The target is large ribosomal subunit protein bL9 from Myxococcota.

Target sequence: MISVILKQDVDNLGRAGEIVQVKPGYGRNYLIPRGMALLATRGNVAQHEHYKRAIEAERAKLHAEQRKIADLLQTTTVSIARKAGKDNKLFGSVGPRDIVEALAMQNIDLDRRLVKLDDPIRETGTFEVPVRFSLDLQVGLKVNVVGI

Starting binder sequence: SRIRRKIRRLEAREERIKRYLRELQEHLRRRRAQGEDSERNRQLEEVIRQAQRALRIIRMRRRAYRRELRRGGGGGGRRHHRREHRRRRRSRRR

Predicted complex (target, then binder):
């Protein structure tokens, strides 16, 4: 029996990233030549753990960055001036693109797809616009539309 | 270069904000001349403050990128075209 690190899912054997025991012929003559596994040498095992920790660290870093932006947005008011009539209706509208551009003016870069605004804002006032970074992280952004 | 591209983008953004700011200031001036002293004037003042802050940040970033461009030229950054009177001809003698 030899130990191999699976590089992809293999039916009835294991998932990508698992270390499994296989017959030497199956490992050496089938799995390894096809790039489906690596021999579980001390070096390969160490490299696999390094990749795994690197992936986990990158995910944690992304989550921390999103959390910092979310916290900043909670204390930020975006003020946008637009032409409006006497009835407080805008001649145009304010959409996600306009909100992202206003945030950029405050040195906050945000992907417009994260701004969840079902209908464009068509009147003056104060609005709370959801910004969703993930299923577990959503904040309200205060948007103030001022008529001019 | 990438730095030059960033500078051009900041310059374009600066111009857009300057136009926006001029429109806001003119609109507020007109409202004040009409004797309007209302919550809308206060809100306009806030929009103006935000735009002015944005301009200060953009100018600071542009200066930082220009400094980086001078250092990051990797020693080859003296493409100074300004050889003004250096053009004196040596061949000219004497």
């Amino acid at each position: 029996m030899i130990s191999v690190i699976l590089k992809q899912d293999v039916d009835n054997l294991g998932r990508a990233g698992e270390i499994v025991q296989v017959k030497p012929g199956y490992g050496r003559n089938y799995l390894i030549p096809r790039g489906m596994a690596l021999l579980a040498t001390r070096g390969n095992v160490a490299q696999h753990e390094h990749y795994k920790r690197a992936i986990e660290a990158e995910r944690a870093k992304l989550h921390a960055e999103q959390r910092k932006i979310a916290d900043l947005l909670q204390t930020t008011t975006v003020s946008i001036a637009r032409k409006a009539g006497k009835d407080n209706k805008l001649f145009g509208s304010v959409g996600p693109r306009d909100i992202v551009e206003a945030l950029a003016m405050q040195n906050i870069d945000l992907d417009r797809r994260l701004v969840k605004l079902d209908d464009p804002i068509r009147e003056t006032g104060t609005f709370e616009v959801p910004v969703r970074f993930s299923l577990d992280l959503q904040v309200g952004l205060k948007v103030n539309v001022v008529g001019i | 270069s990438r730095i030059r591209r960033k500078i051009r983008r900041l310059e374009a953004r600066e111009e857009r904000i300057k136009r926006y700011l001029r429109e806001l200031q003119e609109h507020l001036r007109r409202r004040r001349a009409q004797g309007e002293d209302s919550e809308r004037n206060r809100q306009l003042e806030e929009v103006i403050r935000q735009a002015q802050r944005a301009l200060r940040i953009i100018r600071m970033r542009r200066r930082a990128y220009r400094r980086e461009l001078r250092r990051g030229g990797g020693g080859g950054g003296r493409r100074h075209h300004r050889r003004e009177h250096r053009r004196r001809r040596r061949s000219r003698r004497r």

Every structure and outcome described here is a model's prediction, not an experimental result.

The first mutant replaces Y with L at binder position 20, in helix 1. Y20 packs against the target's A81 and M105 and hydrogen-bonds to the A81 backbone. Predicted affinity sinks below that of the parent, meaning the best design so far. L20 keeps only the M105 contact, probably because it lacks the reach and hydroxyl to engage A81.

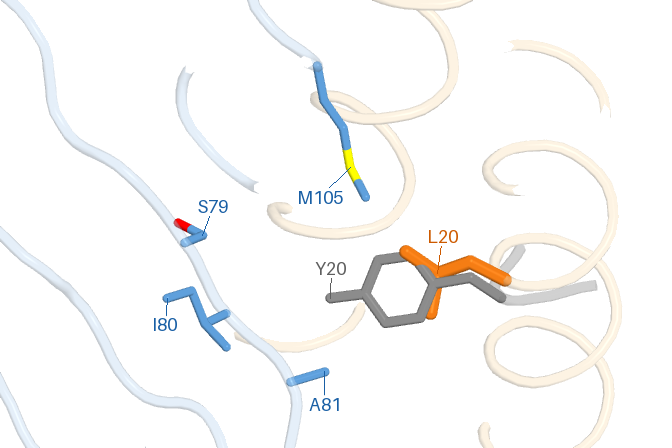
Y to L at position 20, with the old side chain gray, the new one orange, and target residues, including A81 and M105, blue. These views use one predicted model apiece and draw its polar contacts as dashes; the text goes by what most predictions agree on, which may be fewer bonds.

Next comes Q to V at position 43, in helix 2, where Q43 rests against the target's V146. This mutant is predicted to bind more avidly and becomes the parent. V43 only grazes the target's S79, N144 and V146, and several contacts elsewhere disappear, so the contacts do not explain the gain.

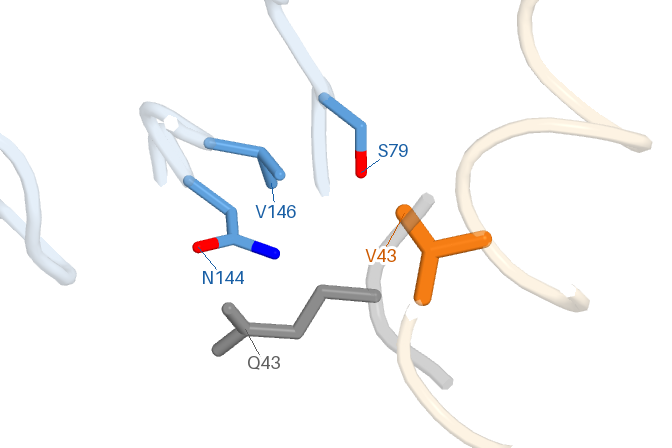
Q to V at position 43, near the target's S79, N144 and V146.

In the new parent, R13 in helix 1 forms a salt bridge with the target's E101. Replacing R with E at position 13 makes for a worse binder in the prediction. E13 finds no lasting contact, and setting one negative charge near another probably turns attraction into repulsion.

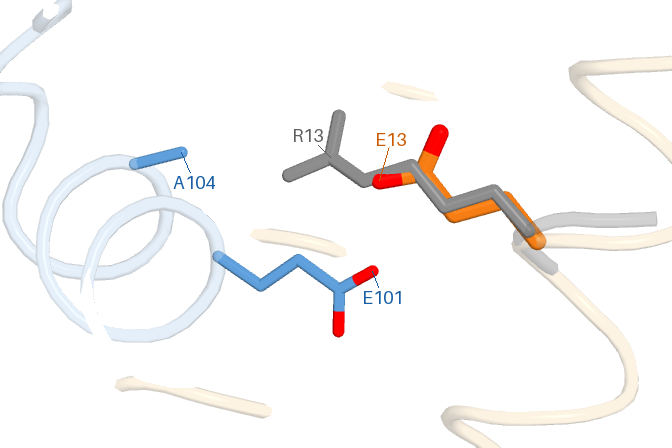
R to E at position 13, near the target's E101 and A104.

One mutant combines R to W at position 13, R to E at position 40 and A to G at position 54. R13 pairs with the target's E101, while R40 and A54, in helix 2, lean on its V146 and M105. From what the model says, the combination likely enhances binding, and all three replacements are carried forward.

The binder shifts: W13 lies against the target's E101 and A104, E40 skims V146, and G54 makes a backbone-to-backbone hydrogen bond with M105. The binder's Q50 also gains hydrogen bonds to the backbone of target T77 and S79. Glycine may let the helix sit closer, but no single replacement can be credited.

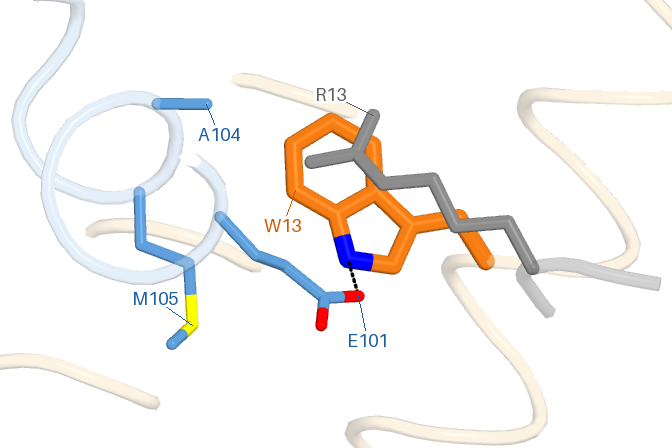
R to W at position 13, near the target's E101, A104 and M105.

R to Y at position 16 alters a helix 1 residue that forms a salt bridge with the target's E101. Computed affinity falls far below the parent's. Y16 holds no stable contact, which suggests that this position needs a positive charge to meet the glutamate.

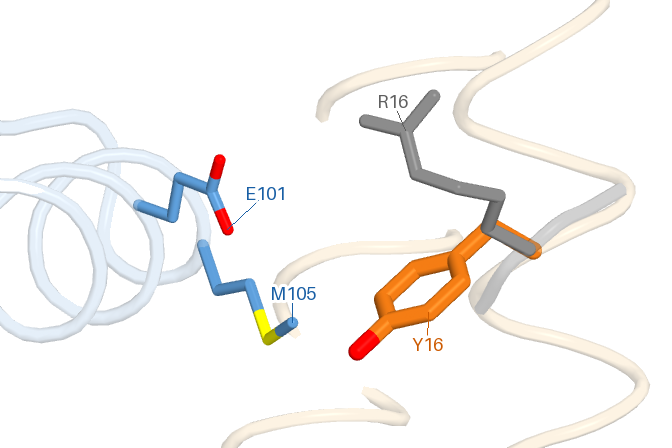
R to Y at position 16, near the target's E101 and M105.

Another mutant joins Y to W at position 20, E to S at position 40 and R to Q at position 61. Y20 bonds to the target's A81 backbone and E40 skims its V146, while R61, in helix 2, now hydrogen-bonds to its N107 and pairs with D109. This mutant is expected to bind far less avidly than the parent. W20 touches A81 without the hydrogen bond, S40 remains marginal, and Q61 loses both partners. The lost polar bonds are plausible causes, though this mutant cannot separate them.

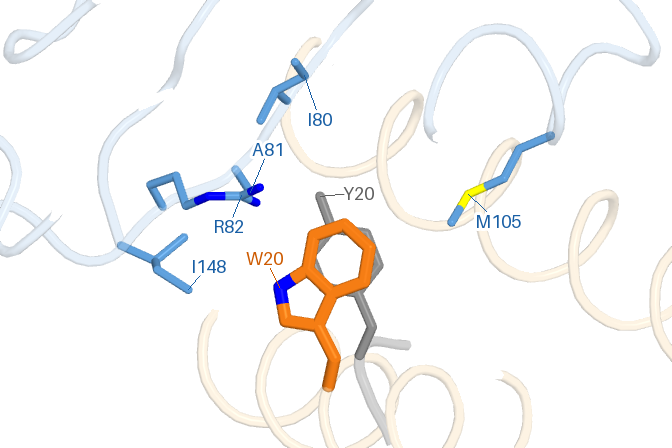
Y to W at position 20, near the target's A81, R82 and M105.

I17, in helix 1, nestles against the target's M105. Replacing I with N at position 17 makes for a worse predicted binder. N17 hardly reaches M105, and the binder's Q50 loses its hold on target Q106. A polar amide is probably a poor partner for the greasy methionine.

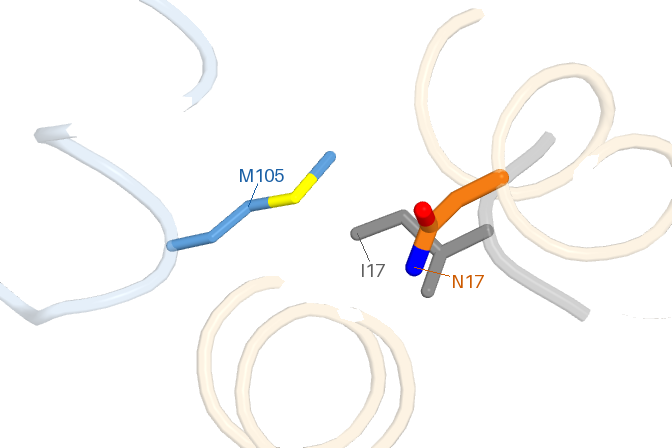
I to N at position 17, near the target's M105.

I to A at position 17 is then tried with H to Y at position 27 and A to F at position 51. I17 contacts the target's M105, H27 in helix 1 contacts its I148, and A51 in helix 2 just brushes M105. The model suggests that the combination greatly diminishes binding. It cannot place this binder reliably, so no contacts are available to show which replacement is responsible.

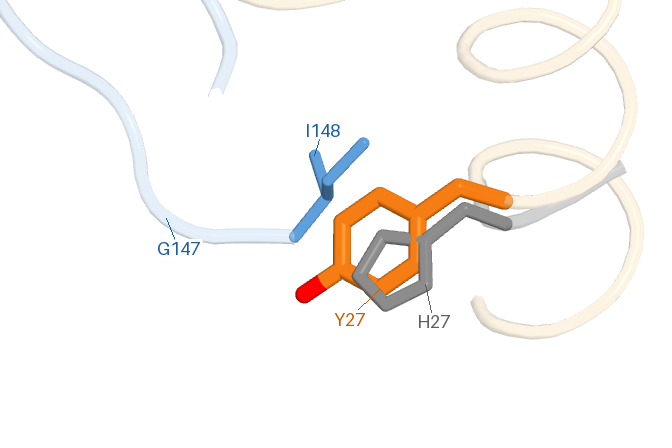
H to Y at position 27, near the target's G147 and I148.

I to V at position 57 trims a helix 2 side chain lying against the target's Q106 and N107. Modelled affinity rises above the parent's, and this mutant becomes the new parent. V57 keeps only the N107 contact, but the binder's R53 gains a hydrogen bond to target Q106. The binder's Q50 exchanges its Q106 hydrogen bond for one involving backbone and now touches target V78. Removing a methyl group may give these neighbors room to settle.

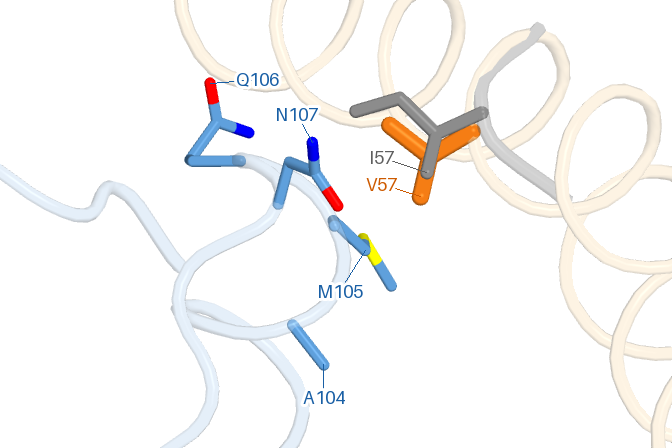
I to V at position 57, near the target's Q106 and N107.

Three residues with no lasting target contact change together: R to A at position 63 in helix 2, and H to V at position 81 and R to V at position 89 in helix 3. The mutant is predicted to bind about as well as the parent, which is retained. The binder shifts and V89 meets the target's Q66, I69 and F133, while the other two stay unengaged. Evidently an extra hydrophobic contact need not improve the prediction.

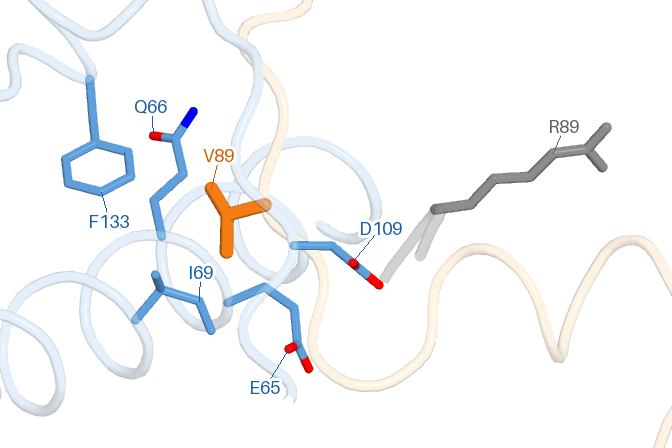
R to V at position 89, with the old binder laid onto the new pose, near the target's Q66, I69 and F133.

H to T at position 27 shrinks a side chain resting on the target's I148. This makes for an essentially unchanged binder in the prediction, so the parent stays. T27 still meets I148, and the binder's R31 gains a hydrogen bond to the backbone of target G147. The contact apparently does not require a ring.

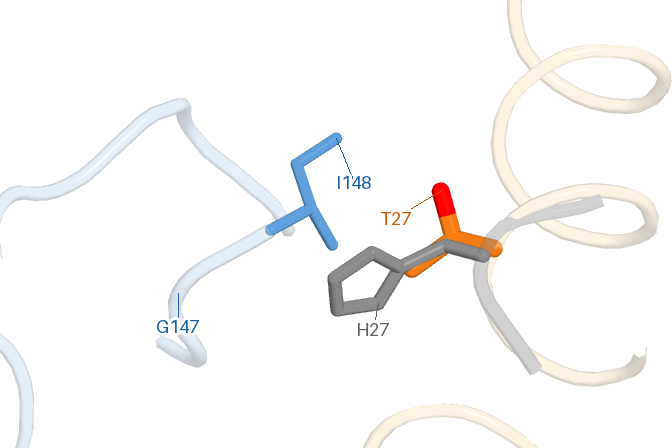
H to T at position 27, near the target's G147 and I148.

I to V at position 17 shortens the residue lying against the target's M105. By the model's account, this likely has little effect on binding, and it is not kept. V17 preserves the contact, and the binder's W13 now reaches M105 too. Unlike asparagine, valine remains nonpolar, which probably explains the tolerance.

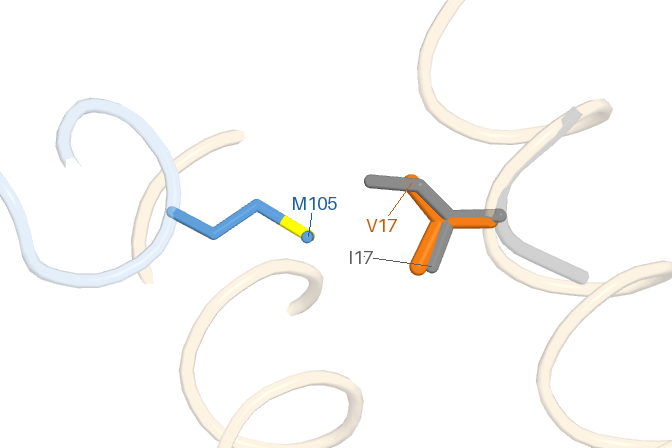
I to V at position 17, near the target's M105.

I to V at position 17 returns alongside H to F at position 27 and Q to E at position 50. I17 and H27 touch the target's M105 and I148, while Q50, in helix 2, bonds to the backbone of its T77 and S79 and also engages V78 and Q106. Predicted affinity sinks far below the parent's.

V17 and F27 keep their contacts, but E50 only grazes the target's M105 and Q106, and the binder's W13 and R53 lose hydrogen bonds. Glutamate lacks the amide hydrogens that glutamine can donate to backbone carbonyls. That makes E50 the main suspect, although F27 is not ruled out.

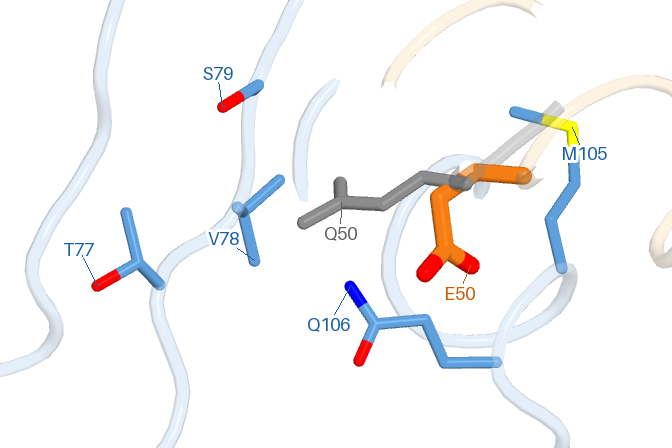
Q to E at position 50, near the target's T77, S79 and Q106.

Y to W at position 20 is now tested alone, replacing the tyrosine that bonds to the target's A81 backbone. This mutant is expected to bind much less avidly than the parent. W20 packs against the target's A81 and I148, but the hydrogen bond is gone, and the binder's Q50 and R53 lose bonds to target Q106. Leucine also lost the A81 bond, so the tyrosine hydroxyl probably matters more than bulk.

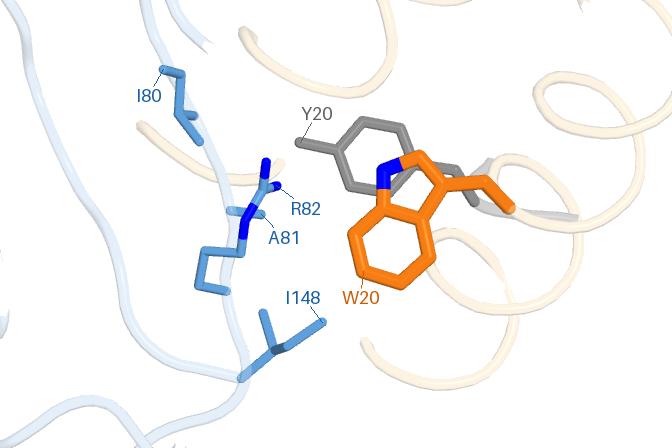
Y to W at position 20, near the target's A81 and I148.

L44, in helix 2, makes only glancing contact with the target's V146 and I148. Replacing L with F at position 44 leaves predicted binding about the same, and the parent stands. F44 covers the target's V146, G147 and I148, but the binder's L24 loses I148, so one contact may simply be traded for another.

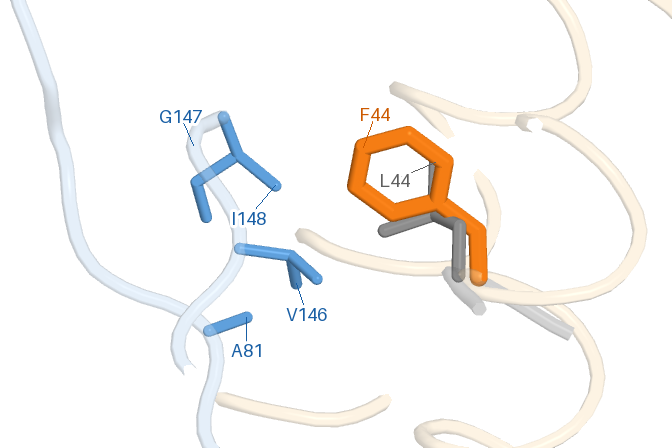
L to F at position 44, near the target's V146, G147 and I148.

E to R at position 26 reverses the charge of a helix 1 residue with no regular target contact. From what the model says, this likely has no effect on binding, and it is not adopted. R26 is equally unengaged, presumably too far from the target for its charge to matter.

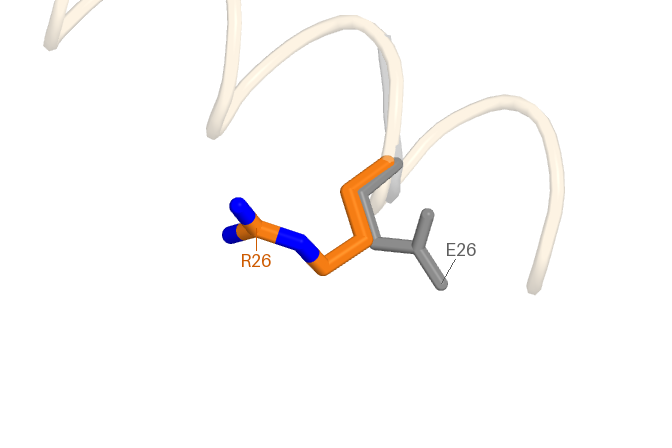
E to R at position 26, with no target residue close enough to be drawn.

Q to W at position 50 replaces the amide that bonds to the backbone of the target's T77 and S79. Computed affinity drops far below the parent's. W50 lies against the target's M105 and Q106 but makes neither backbone bond, and the binder's W13 and R53 lose hydrogen bonds too. As with glutamate, the likely problem is that it cannot reproduce glutamine's bonding.

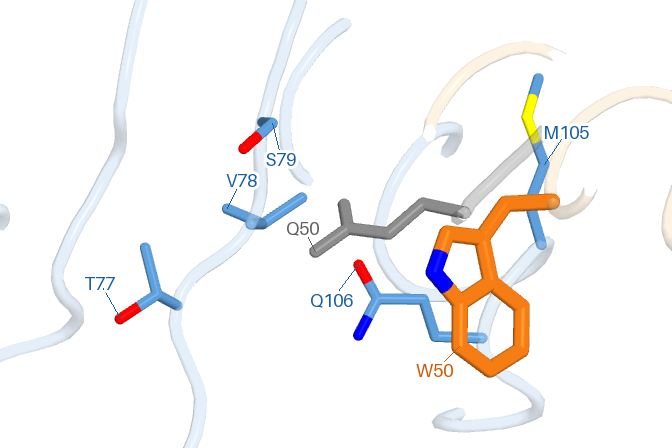
Q to W at position 50, near the target's T77, S79, M105 and Q106.

A further mutant combines L to I at position 24, L to A at position 44 and V to H at position 47. L24 in helix 1 contacts the target's I148, L44 grazes its V146 and I148, and V47 in helix 2 sits on its S79 and A81. The mutant is predicted to bind far less avidly than the parent. No dependable binding arrangement emerges. Reshaping three neighboring hydrophobic residues may spoil the fit, but their separate effects are unknown.

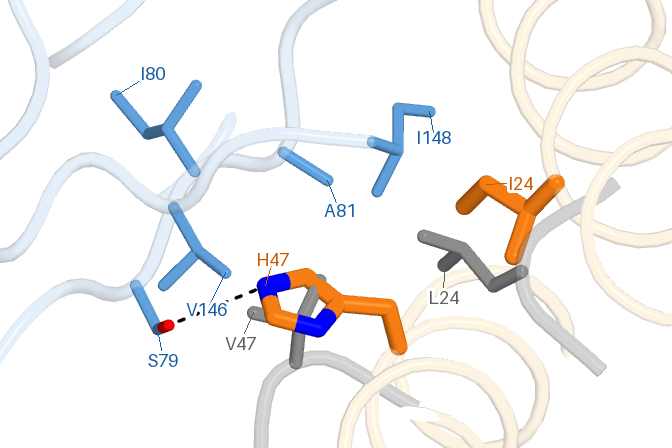
V to H at position 47 and L to I at position 24, near the target's S79, A81 and I148.

The best design overall carries R to W at position 13, R to E at position 40, Q to V at position 43, A to G at position 54 and I to V at position 57. Its interface is confidently modelled, and it is predicted to bind far better than the starting design.

Final binder sequence: SRIRRKIRRLEAWEERIKRYLRELQEHLRRRRAQGEDSEENRVLEEVIRQAQRGLRVIRMRRRAYRRELRRGGGGGGRRHHRREHRRRRRSRRR

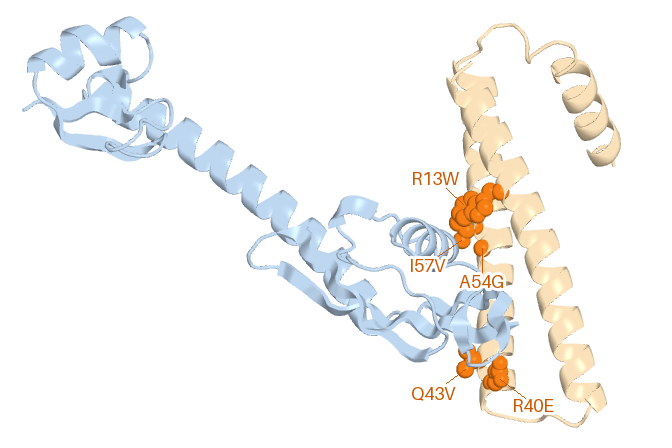
The final complex, with the target pale blue, the binder pale orange, and side chains that differ from the start as orange spheres.

For this target, the predictions favor a few precise polar anchors: Y at binder position 20 and Q at 50 to bond with the target backbone at A81, T77 and S79, and R at 16 to pair with its E101. In the best design, binder R53 and R61 add bonds to the target's Q106, N107 and D109.

Around these anchors, the predictions favor nonpolar packing: I or V at binder position 17 against target M105, and V at 43 and 57 beside target V146 and N107. Binder L24 and V47 cover target I148, S79 and A81, and W13 and G54 belong to a favorable combination, though none of these four is tested alone. Binder positions 26, 27 and 44 tolerate some variation. Avoid a negative charge at 13, a polar amide at 17, and aromatic replacements at 16, 20 or 50 that give up a salt bridge or hydrogen bond.